# An antibody Fv and its interface with a Pseudomonadales aldolase

The starting design is an antibody Fv whose heavy-chain and light-chain loops sit against a largely helical surface of 2,4-dihydroxyhept-2-ene-1,7-dioic acid aldolase from Pseudomonadales. All structures and outcomes here are computed, and only experiments could confirm them.

Target sequence, possibly a single domain: MLTSHADVTTPDGARYLKRLCNHFAHKLPVELSEDRGVLRFDFGTCYLHADAAALHLKAEAADGEALARLQQVVVSHLDRFAWKEGQLPVEWR

Starting design: VH: QVQLQQSGPRLVRPSQTLSLTCAISGDSVSNTDVAWSWIRQSPSRGLEWLGRTLYKGTWLNYYAVSVKSRITVNPDTSRNQFTLQLNSVTPEDTALYYCAREGSVDDDYPIPDYWGQGTLVTVSS VL: QSALTQPASVSGSPGQSITISCTGTSSDPFVYDDVSWYQQHPDKAPKVLLYDDSKRPSGVSSRFSGSKSGNTASLTISGLQAEDQADYHCSSFVSLNKFVFGGGTKLTVL

Predicted structure:
Amino acid sequence: MLTSHADVTTPDGARYLKRLCNHFAHKLPVELSEDRGVLRFDFGTCYLHADAAALHLKAEAADGEALARLQQVVVSHLDRFAWKEGQLPVEWR
Amino acid sequence: QVQLQQSGPRLVRPSQTLSLTCAISGDSVSNTDVAWSWIRQSPSRGLEWLGRTLYKGTWLNYYAVSVKSRITVNPDTSRNQFTLQLNSVTPEDTALYYCAREGSVDDDYPIPDYWGQGTLVTVSS
Amino acid sequence: QSALTQPASVSGSPGQSITISCTGTSSDPFVYDDVSWYQQHPDKAPKVLLYDDSKRPSGVSSRFSGSKSGNTASLTISGLQAEDQADYHCSSFVSLNKFVFGGGTKLTVL
């Protein structure tokens, strides 16, 4: 099981977390609470946590190809919701 | 009621610049909740999204890779309109050109929800 | 980059149901992307029929329904009527610099 993390600096992390979870809710299993979310893809799981300064992402998958795919899908959708603000920097580590 | 009214020439010679104007009523070109785009349609390639401009304190522009080197979309707040300029046209740019407003449904992503009437532009000698 | 593949034409008789497919490529699949559908009558601008795979804007008949499974989205028109004869386009938001349409499907009502 491989993992990676990203901290996306934004004052709007909770809004993006809710939009990501709601977007995927009829496409895959999703858990959503006040400031946390879980997206359960066939090929991996993304955990989300929002605070006042950032949206925190944790990606978890069986291998590097699945991890990269998970990262790409999550970031591409975050980019869509932030289209009015420009692309938010996301650095996976 | 949002309406988009297009104007511009219907014939352009190769190597010249295609210029079209889209006048907006019922909304503002500086509305921060929407974007303003150009889309064209030809029998051989169908619908093609060309690019958009939007205002968020400054003007942001996004252009399709296929035309990025030749396209400019310019807002004009004083006339409440936006224009398409496509440089160095060839016969392959012959198409029906539409302007559109792109709105966000449920704040997800922009879709063109209001369209102009279309302007058929022919590029030929 | 990515093209969305639609059948060039489909036909049906009044009262029947028909389905139009929209498929991403194998090298650039759109499994988790949202699909919009547009109806275009001759000499008219396209009109949004569906967005977010299956949601209908106000004023669009419930005879139009949508679904997406894997790399294929589907538009279903039930209770086919003569006025449904038109071109139908799917589309997807790919990136900030790319909004993609399918090639279009001409529906003939016989």

Numbering runs sequentially along each chain. Heavy-chain loops surround target Trp83 and Lys84 and reach across to target Arg19. Light-chain Tyr32 lies in a hydrophobic patch formed by target Phe24, Leu28, Phe41, Phe43 and Val73, while light-chain aspartates pair with target Lys27 and Arg80. Each variant is made from, and compared with, the incumbent, meaning the best design so far.

## Around target Trp83 and the hydrophobic patch

Heavy-chain p.Asp33Glu leaves the modelled interface about the same. This CDR-H1 residue forms a salt bridge with target Lys84 both before and after the swap. The flexible lysine can probably meet a carboxylate at either length, so the extra methylene offers little. The starting design remains the incumbent.

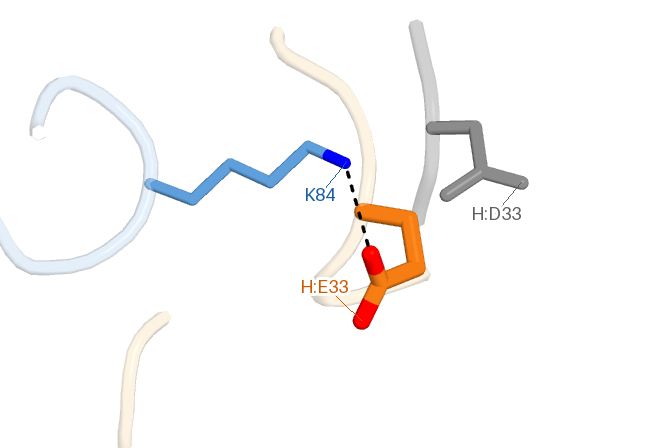
Heavy-chain p.Asp33Glu beside target Lys84, with the old side chain in gray, the new one in orange and the target in blue. Each close-up shows one of several predicted models, with close polar atoms joined by dashes; the text follows the consensus of the predictions, so the two can differ.

With heavy-chain p.Pro110Phe, the modelled interface is essentially unchanged in quality. The CDR-H3 proline rests against target Trp83, and phenylalanine does likewise. Either ring can offer the indole a nonpolar surface, and the larger one brings no evident advantage, so it is not kept.

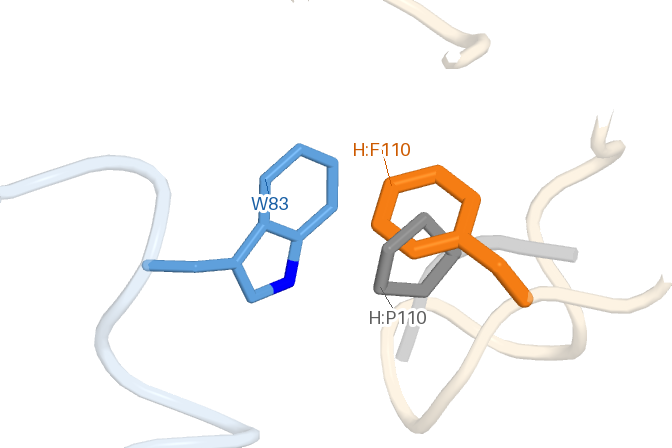
Heavy-chain p.Pro110Phe next to target Trp83.

The variant heavy-chain p.Thr32Glu/p.Pro110Met neither improves nor worsens the modelled interface appreciably. Methionine preserves the contact with target Trp83, while the CDR-H1 position stays peripheral, grazing target Lys84 as threonine and target Trp83 as glutamate. Heavy-chain Asp108 gains a salt bridge to target Arg19 as heavy-chain Asp107 loses its packing there. Neither swap is retained.

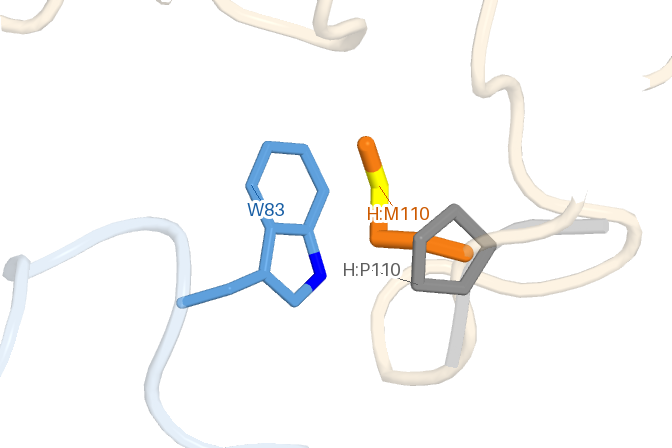
Heavy-chain p.Pro110Met shown with target Trp83.

When heavy-chain p.Ala35Ser/light-chain p.Tyr32Arg is introduced, the modelled interface deteriorates. The variant cannot be placed reliably on the target, so its contacts are unknown. In the incumbent, the alanine only skims target Trp83, whereas the CDR-L1 tyrosine covers the hydrophobic patch and makes a backbone hydrogen bond to target His77. A charged arginine is plausibly a poor match for that patch, although its effect cannot be separated from the serine's.

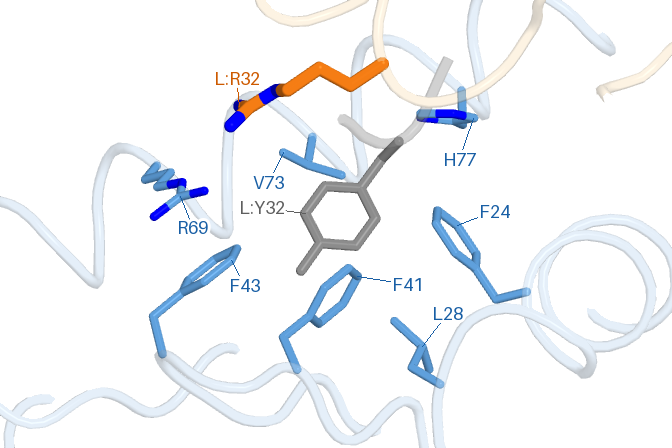
Light-chain p.Tyr32Arg, laid onto the earlier design's pose, among target Phe24, Leu28, Phe41, Phe43, Val73 and His77.

With heavy-chain p.Glu102Met/light-chain p.Val35Ile, the modelled interface improves greatly. Direct contacts do not explain this: the CDR-H3 position remains at the fringe of target Trp83, and the CDR-L1 position has no stable target contact in either form. Elsewhere, light-chain Phe30 settles against target Phe24, Phe41 and Phe43, while light-chain Tyr32 leaves target Phe24 and heavy-chain Leu54 leaves target Trp83. Altered packing within the Fv may reposition the loops, but neither swap can be credited alone. Both pass into the new incumbent.

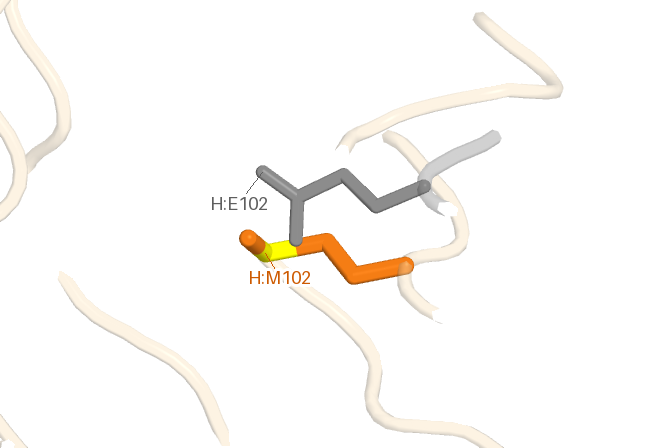
Heavy-chain p.Glu102Met, with no target residue near enough to be drawn.

## The target's arginines and the Lys84–Gln87 edge

The modelled interface of the heavy-chain p.Asp108Gly variant improves on the incumbent's. The CDR-H3 aspartate forms salt bridges with target Arg15 and Arg19; glycine gives these up and makes a backbone hydrogen bond to target Trp83, while heavy-chain Asp107 comes to lie against target Arg15. Glycine allows backbone angles that other residues resist, and the resulting fit may outweigh the lost charge pairing. This variant becomes the incumbent.

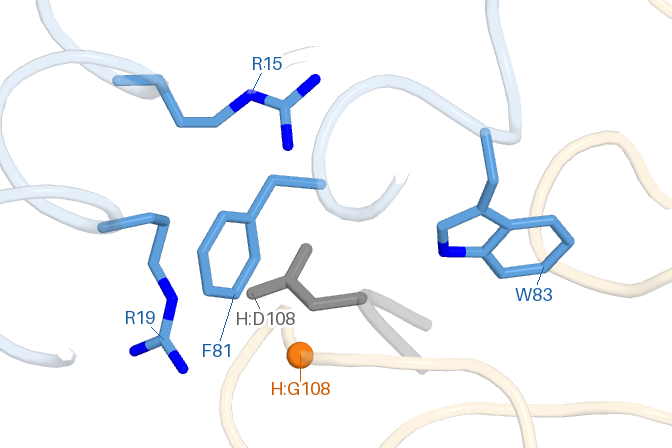
Heavy-chain p.Asp108Gly with target Arg15, Arg19, Phe81 and Trp83.

After heavy-chain p.Leu60Tyr, the modelled interface deteriorates. The CDR-H2 leucine lightly brushes target Lys84, Glu85 and Gly86, whereas tyrosine sits against that glycine. Heavy-chain Tyr62 gains a hydrogen bond to the target Gly86 backbone, but light-chain Leu96 shifts from target Gly86 and Gln87 to target Asp79. The bulkier ring seems to disturb an edge that the light chain already covers, and the swap is dropped.

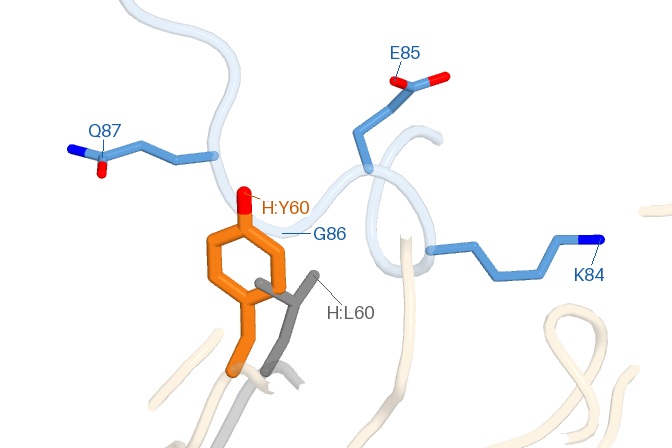
Heavy-chain p.Leu60Tyr alongside target Lys84, Glu85, Gly86 and Gln87.

Light-chain p.Phe93Glu makes the modelled interface deteriorate sharply. The CDR-L3 phenylalanine lies against both target Arg80 and Trp83. Glutamate stays beside the arginine and makes a backbone hydrogen bond to it, but forms no salt bridge and loses the tryptophan. Light-chain Val31 and Val94 also lose their backbone hydrogen bonds to target Arg80. An aromatic surface appears more useful here than a complementary charge.

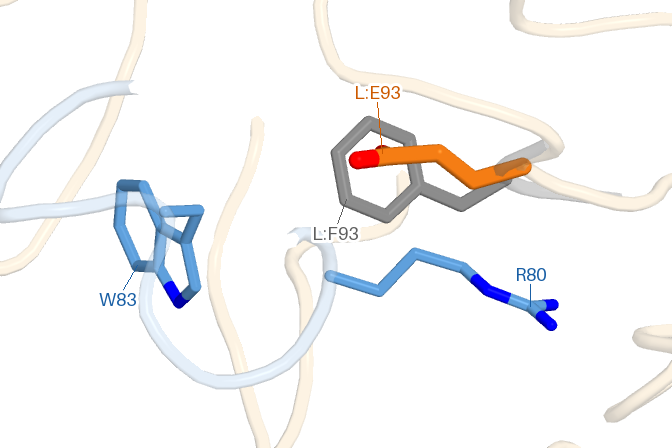
Light-chain p.Phe93Glu with target Arg80 and Trp83.

For heavy-chain p.Leu54Glu/light-chain p.Val94Tyr, the result is a large deterioration of the modelled interface. The CDR-H2 leucine leans on target Lys84, whereas glutamate fails to pair with that lysine and merely grazes target Trp83. In CDR-L3, tyrosine lacks the backbone hydrogen bond that valine makes to target Arg80. Either loss could matter, and their shares are unresolved.

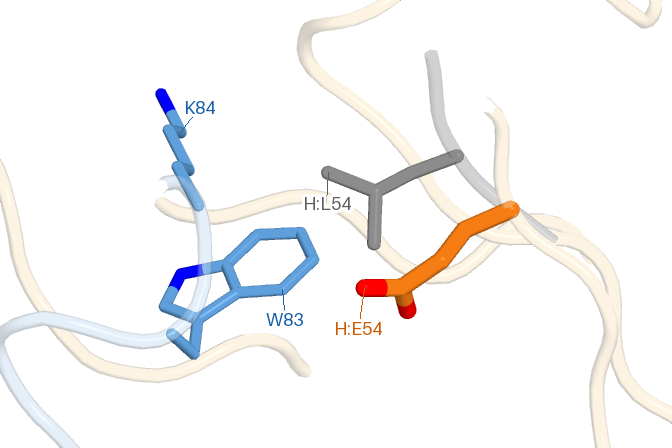
Heavy-chain p.Leu54Glu near target Trp83 and Lys84.

In the variant heavy-chain p.Ala35Val/light-chain p.Asp28Phe, the modelled interface deteriorates markedly. Valine makes fuller contact with target Trp83 than alanine does, but the CDR-L1 phenylalanine forfeits the aspartate's salt bridge to target Arg69 and finds no lasting partner. Light-chain Tyr32 also replaces light-chain Phe30 at target Phe24. The salt bridge may help hold CDR-L1 in position, though crowding by the valine could contribute too.

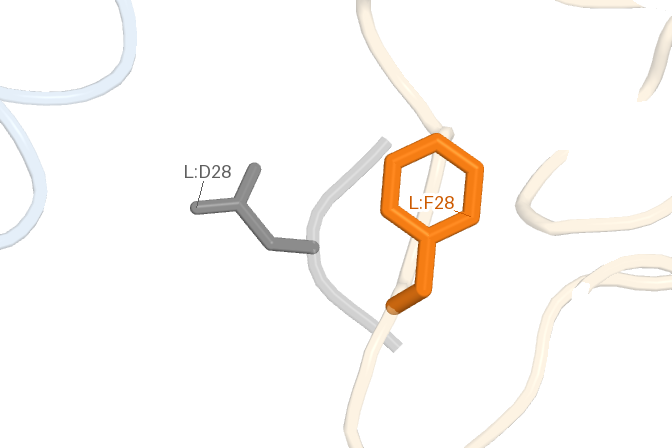
Light-chain p.Asp28Phe, with the old binder laid onto the new pose and no target residue close enough to be drawn.

Heavy-chain p.Asp107Tyr brings a steep deterioration in the modelled interface. This CDR-H3 aspartate lies against target Arg15 and Arg19, with a salt bridge to the former and a backbone hydrogen bond to the latter. Tyrosine retains only a glancing contact with target Arg19. A compact anion probably suits this basic stretch of helix much better than a large neutral ring.

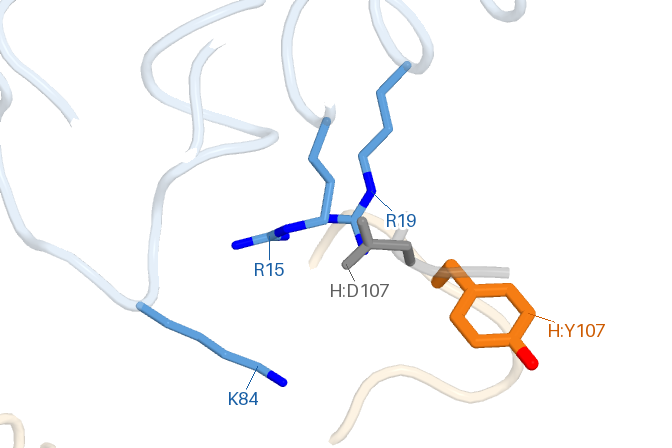
Heavy-chain p.Asp107Tyr with target Arg15, Arg19 and Lys84.

## The light-chain face

With light-chain p.Asp34Glu, the modelled interface holds about level. The CDR-L1 aspartate scarcely reaches target His23. The longer glutamate hydrogen-bonds to it, fits against it and target Phe81, and forms a salt bridge with target Arg19. These added contacts yield no clear benefit, perhaps because burying and ordering a flexible charged side chain has its own cost. The aspartate stays.

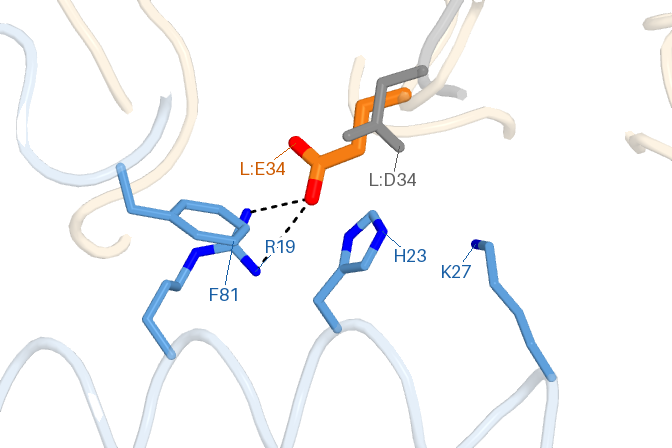
Light-chain p.Asp34Glu among target Arg19, His23, Lys27 and Phe81.

On introducing light-chain p.Val94Glu, the modelled interface deteriorates. Valine's backbone hydrogen bond to target Arg80 disappears, and glutamate makes only marginal contact despite its opposite charge. Light-chain Phe30 also loses its backbone bond to that arginine and its contact with target His77. Since tyrosine at this position likewise lacks the bond, the branched valine may help set the local backbone shape.

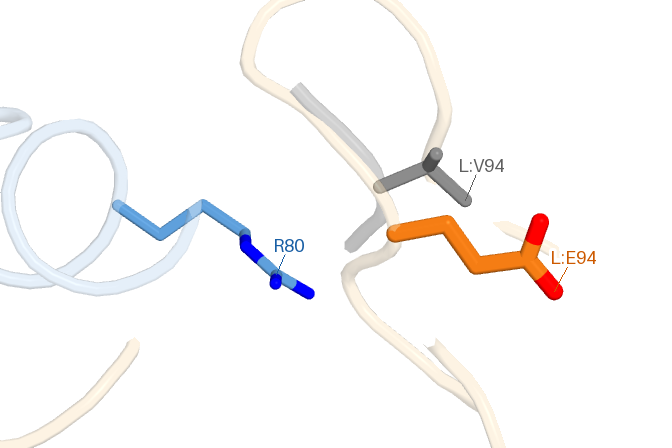
Light-chain p.Val94Glu beside target Arg80.

Light-chain p.Phe30Trp produces a modelled interface comparable to the incumbent's. Both rings contact target Phe24, Phe41 and Val73, and the backbone hydrogen bond to target Arg80 persists. Tryptophan exchanges target Phe43 and His77 for target Lys27 and Leu28. The patch seems to accept either aromatic residue, with the larger one shifting the area covered. Phenylalanine is retained.

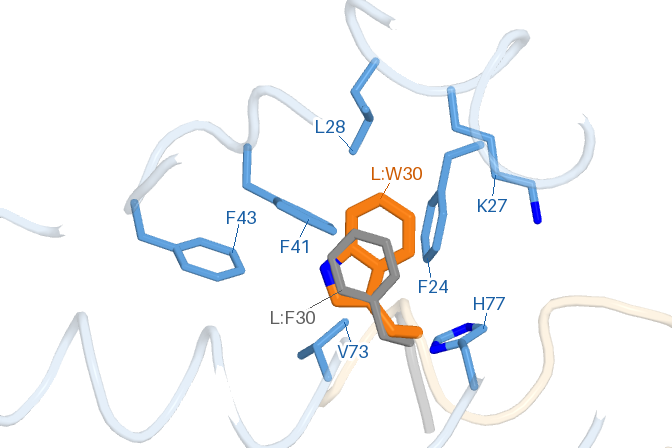
Light-chain p.Phe30Trp with target Phe24, Lys27, Leu28, Phe41, Phe43, Val73 and His77.

## CDR-H3 along the target's Arg80–Trp83 segment

With heavy-chain p.Pro110Val, the modelled interface deteriorates severely. Valine still meets target Trp83, but heavy-chain Gly108 loses its backbone hydrogen bond there, and heavy-chain Tyr109 moves from target Arg80 and Phe81 to target Arg19. Proline may therefore support the incumbent's loop shape. Phenylalanine and methionine are tolerated in the starting design, which lacks that glycine, so the need for proline may depend on the surrounding sequence or on the replacement.

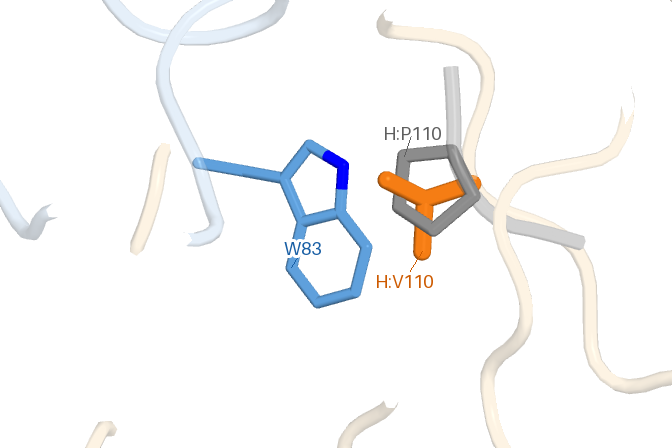
Heavy-chain p.Pro110Val next to target Trp83.

The swap heavy-chain p.Ser104Leu causes the modelled interface to deteriorate substantially. Serine is only just in contact with target Trp83, and leucine makes no consistent target contact, so the contacts leave the size of the effect unexplained. One possibility is that the loop has room only for a small residue here.

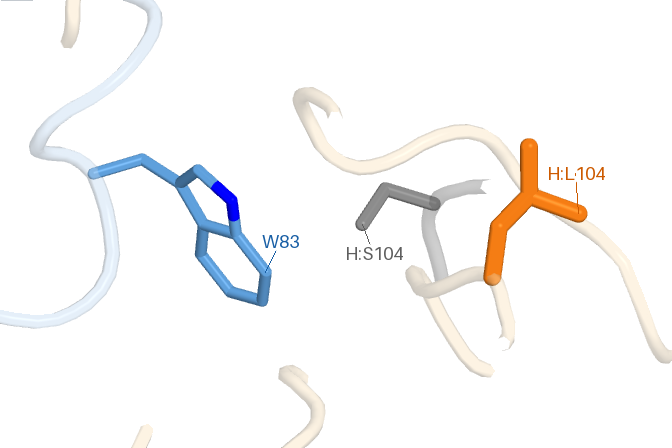
Heavy-chain p.Ser104Leu shown with target Trp83.

Under heavy-chain p.Pro110Glu, the modelled interface deteriorates greatly. Contact with target Trp83 again survives, and the losses lie elsewhere: heavy-chain Asp107 no longer rests against target Arg15, light-chain Phe30 leaves target His77, and light-chain Val31 loses its backbone bond to target Arg80. A new salt bridge from light-chain Asp34 to that arginine does not compensate. As with valine, removing proline's constraint in this background may unsettle neighbouring contacts.

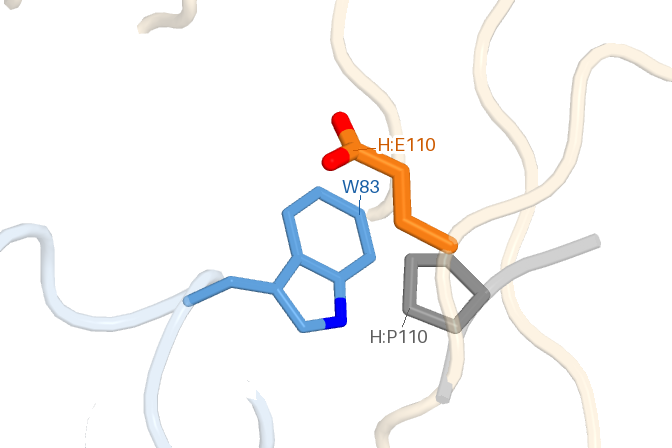
Heavy-chain p.Pro110Glu beside target Trp83.

With heavy-chain p.Tyr109Pro, the modelled interface improves substantially. Proline contacts target Arg80 and Phe81 just as tyrosine does. Around it, heavy-chain Ala35 closes onto target Trp83, heavy-chain Ser104 hydrogen-bonds to the same tryptophan, and light-chain Asp52 gains a salt bridge with target Arg19, although heavy-chain Asp107 loses its packing against target Arg15. The smaller, more rigid residue probably lets the loop seat more closely. The swap is kept.

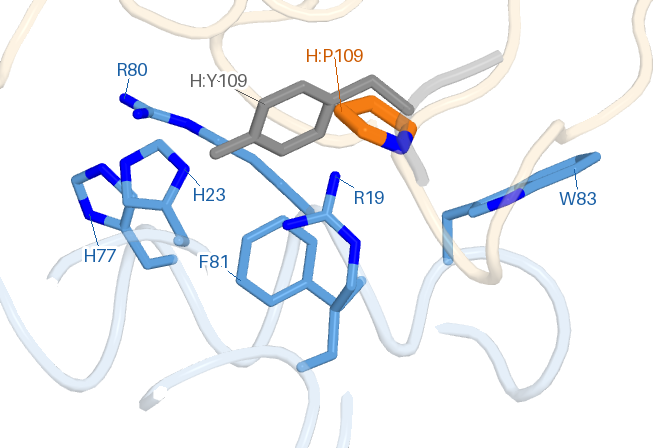
Heavy-chain p.Tyr109Pro among target Arg19, His23, His77, Arg80, Phe81 and Trp83.

## The interface as a whole

The best design of the series carries heavy-chain p.Glu102Met/p.Asp108Gly/p.Tyr109Pro and light-chain p.Val35Ile. Its modelled interface improves greatly on that of the starting design and is predicted with confidence.

Final design: VH: QVQLQQSGPRLVRPSQTLSLTCAISGDSVSNTDVAWSWIRQSPSRGLEWLGRTLYKGTWLNYYAVSVKSRITVNPDTSRNQFTLQLNSVTPEDTALYYCARMGSVDDGPPIPDYWGQGTLVTVSS VL: QSALTQPASVSGSPGQSITISCTGTSSDPFVYDDISWYQQHPDKAPKVLLYDDSKRPSGVSSRFSGSKSGNTASLTISGLQAEDQADYHCSSFVSLNKFVFGGGTKLTVL

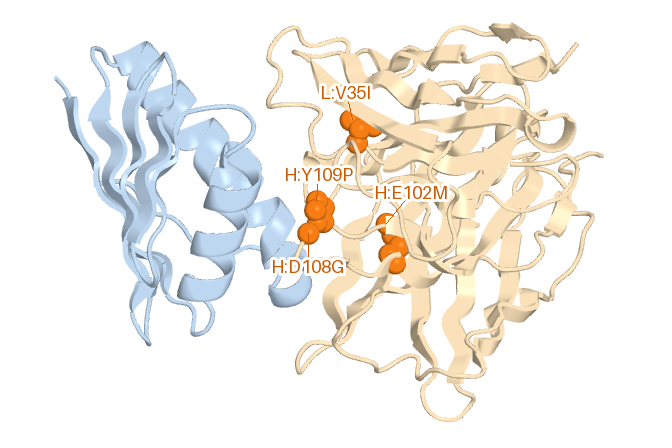
The whole final complex, with the target in pale blue, the binder in pale orange and the side chains that differ from the start as orange spheres.

The predictions favor a binder that encloses target Trp83 with a compact CDR-H3: heavy-chain Ser104 and Gly108 provide hydrogen bonds, and heavy-chain Pro109 and Pro110 present constrained nonpolar rings to the helix. Heavy-chain Ala35 and Leu54 and light-chain Phe93 and Leu96 complete the hydrophobic surround. Heavy-chain Met102 and light-chain Ile35 are favored as a pair, apparently for indirect reasons.

At the target's hydrophobic patch, the models prefer an aromatic residue at light-chain position 30, either phenylalanine or tryptophan. Target Arg80 is held by backbone hydrogen bonds from light-chain Phe30, Val31, Phe93 and Val94. Acidic side chains suit the other basic sites: heavy-chain Asp107 and Asp33 pair with target Arg15 and Lys84, light-chain Asp28 and Asp52 with target Arg69 and Arg19, and light-chain Asp33 and Asp53 with target Lys27.

The predictions disfavor glutamate at light-chain positions 93 and 94, despite the nearby arginine, and bulkier residues at heavy-chain positions 60, 104 and 107. They also argue against valine or glutamate at heavy-chain position 110 in the glycine-containing loop, where keeping the direct contact with target Trp83 is not enough to preserve the contacts around it.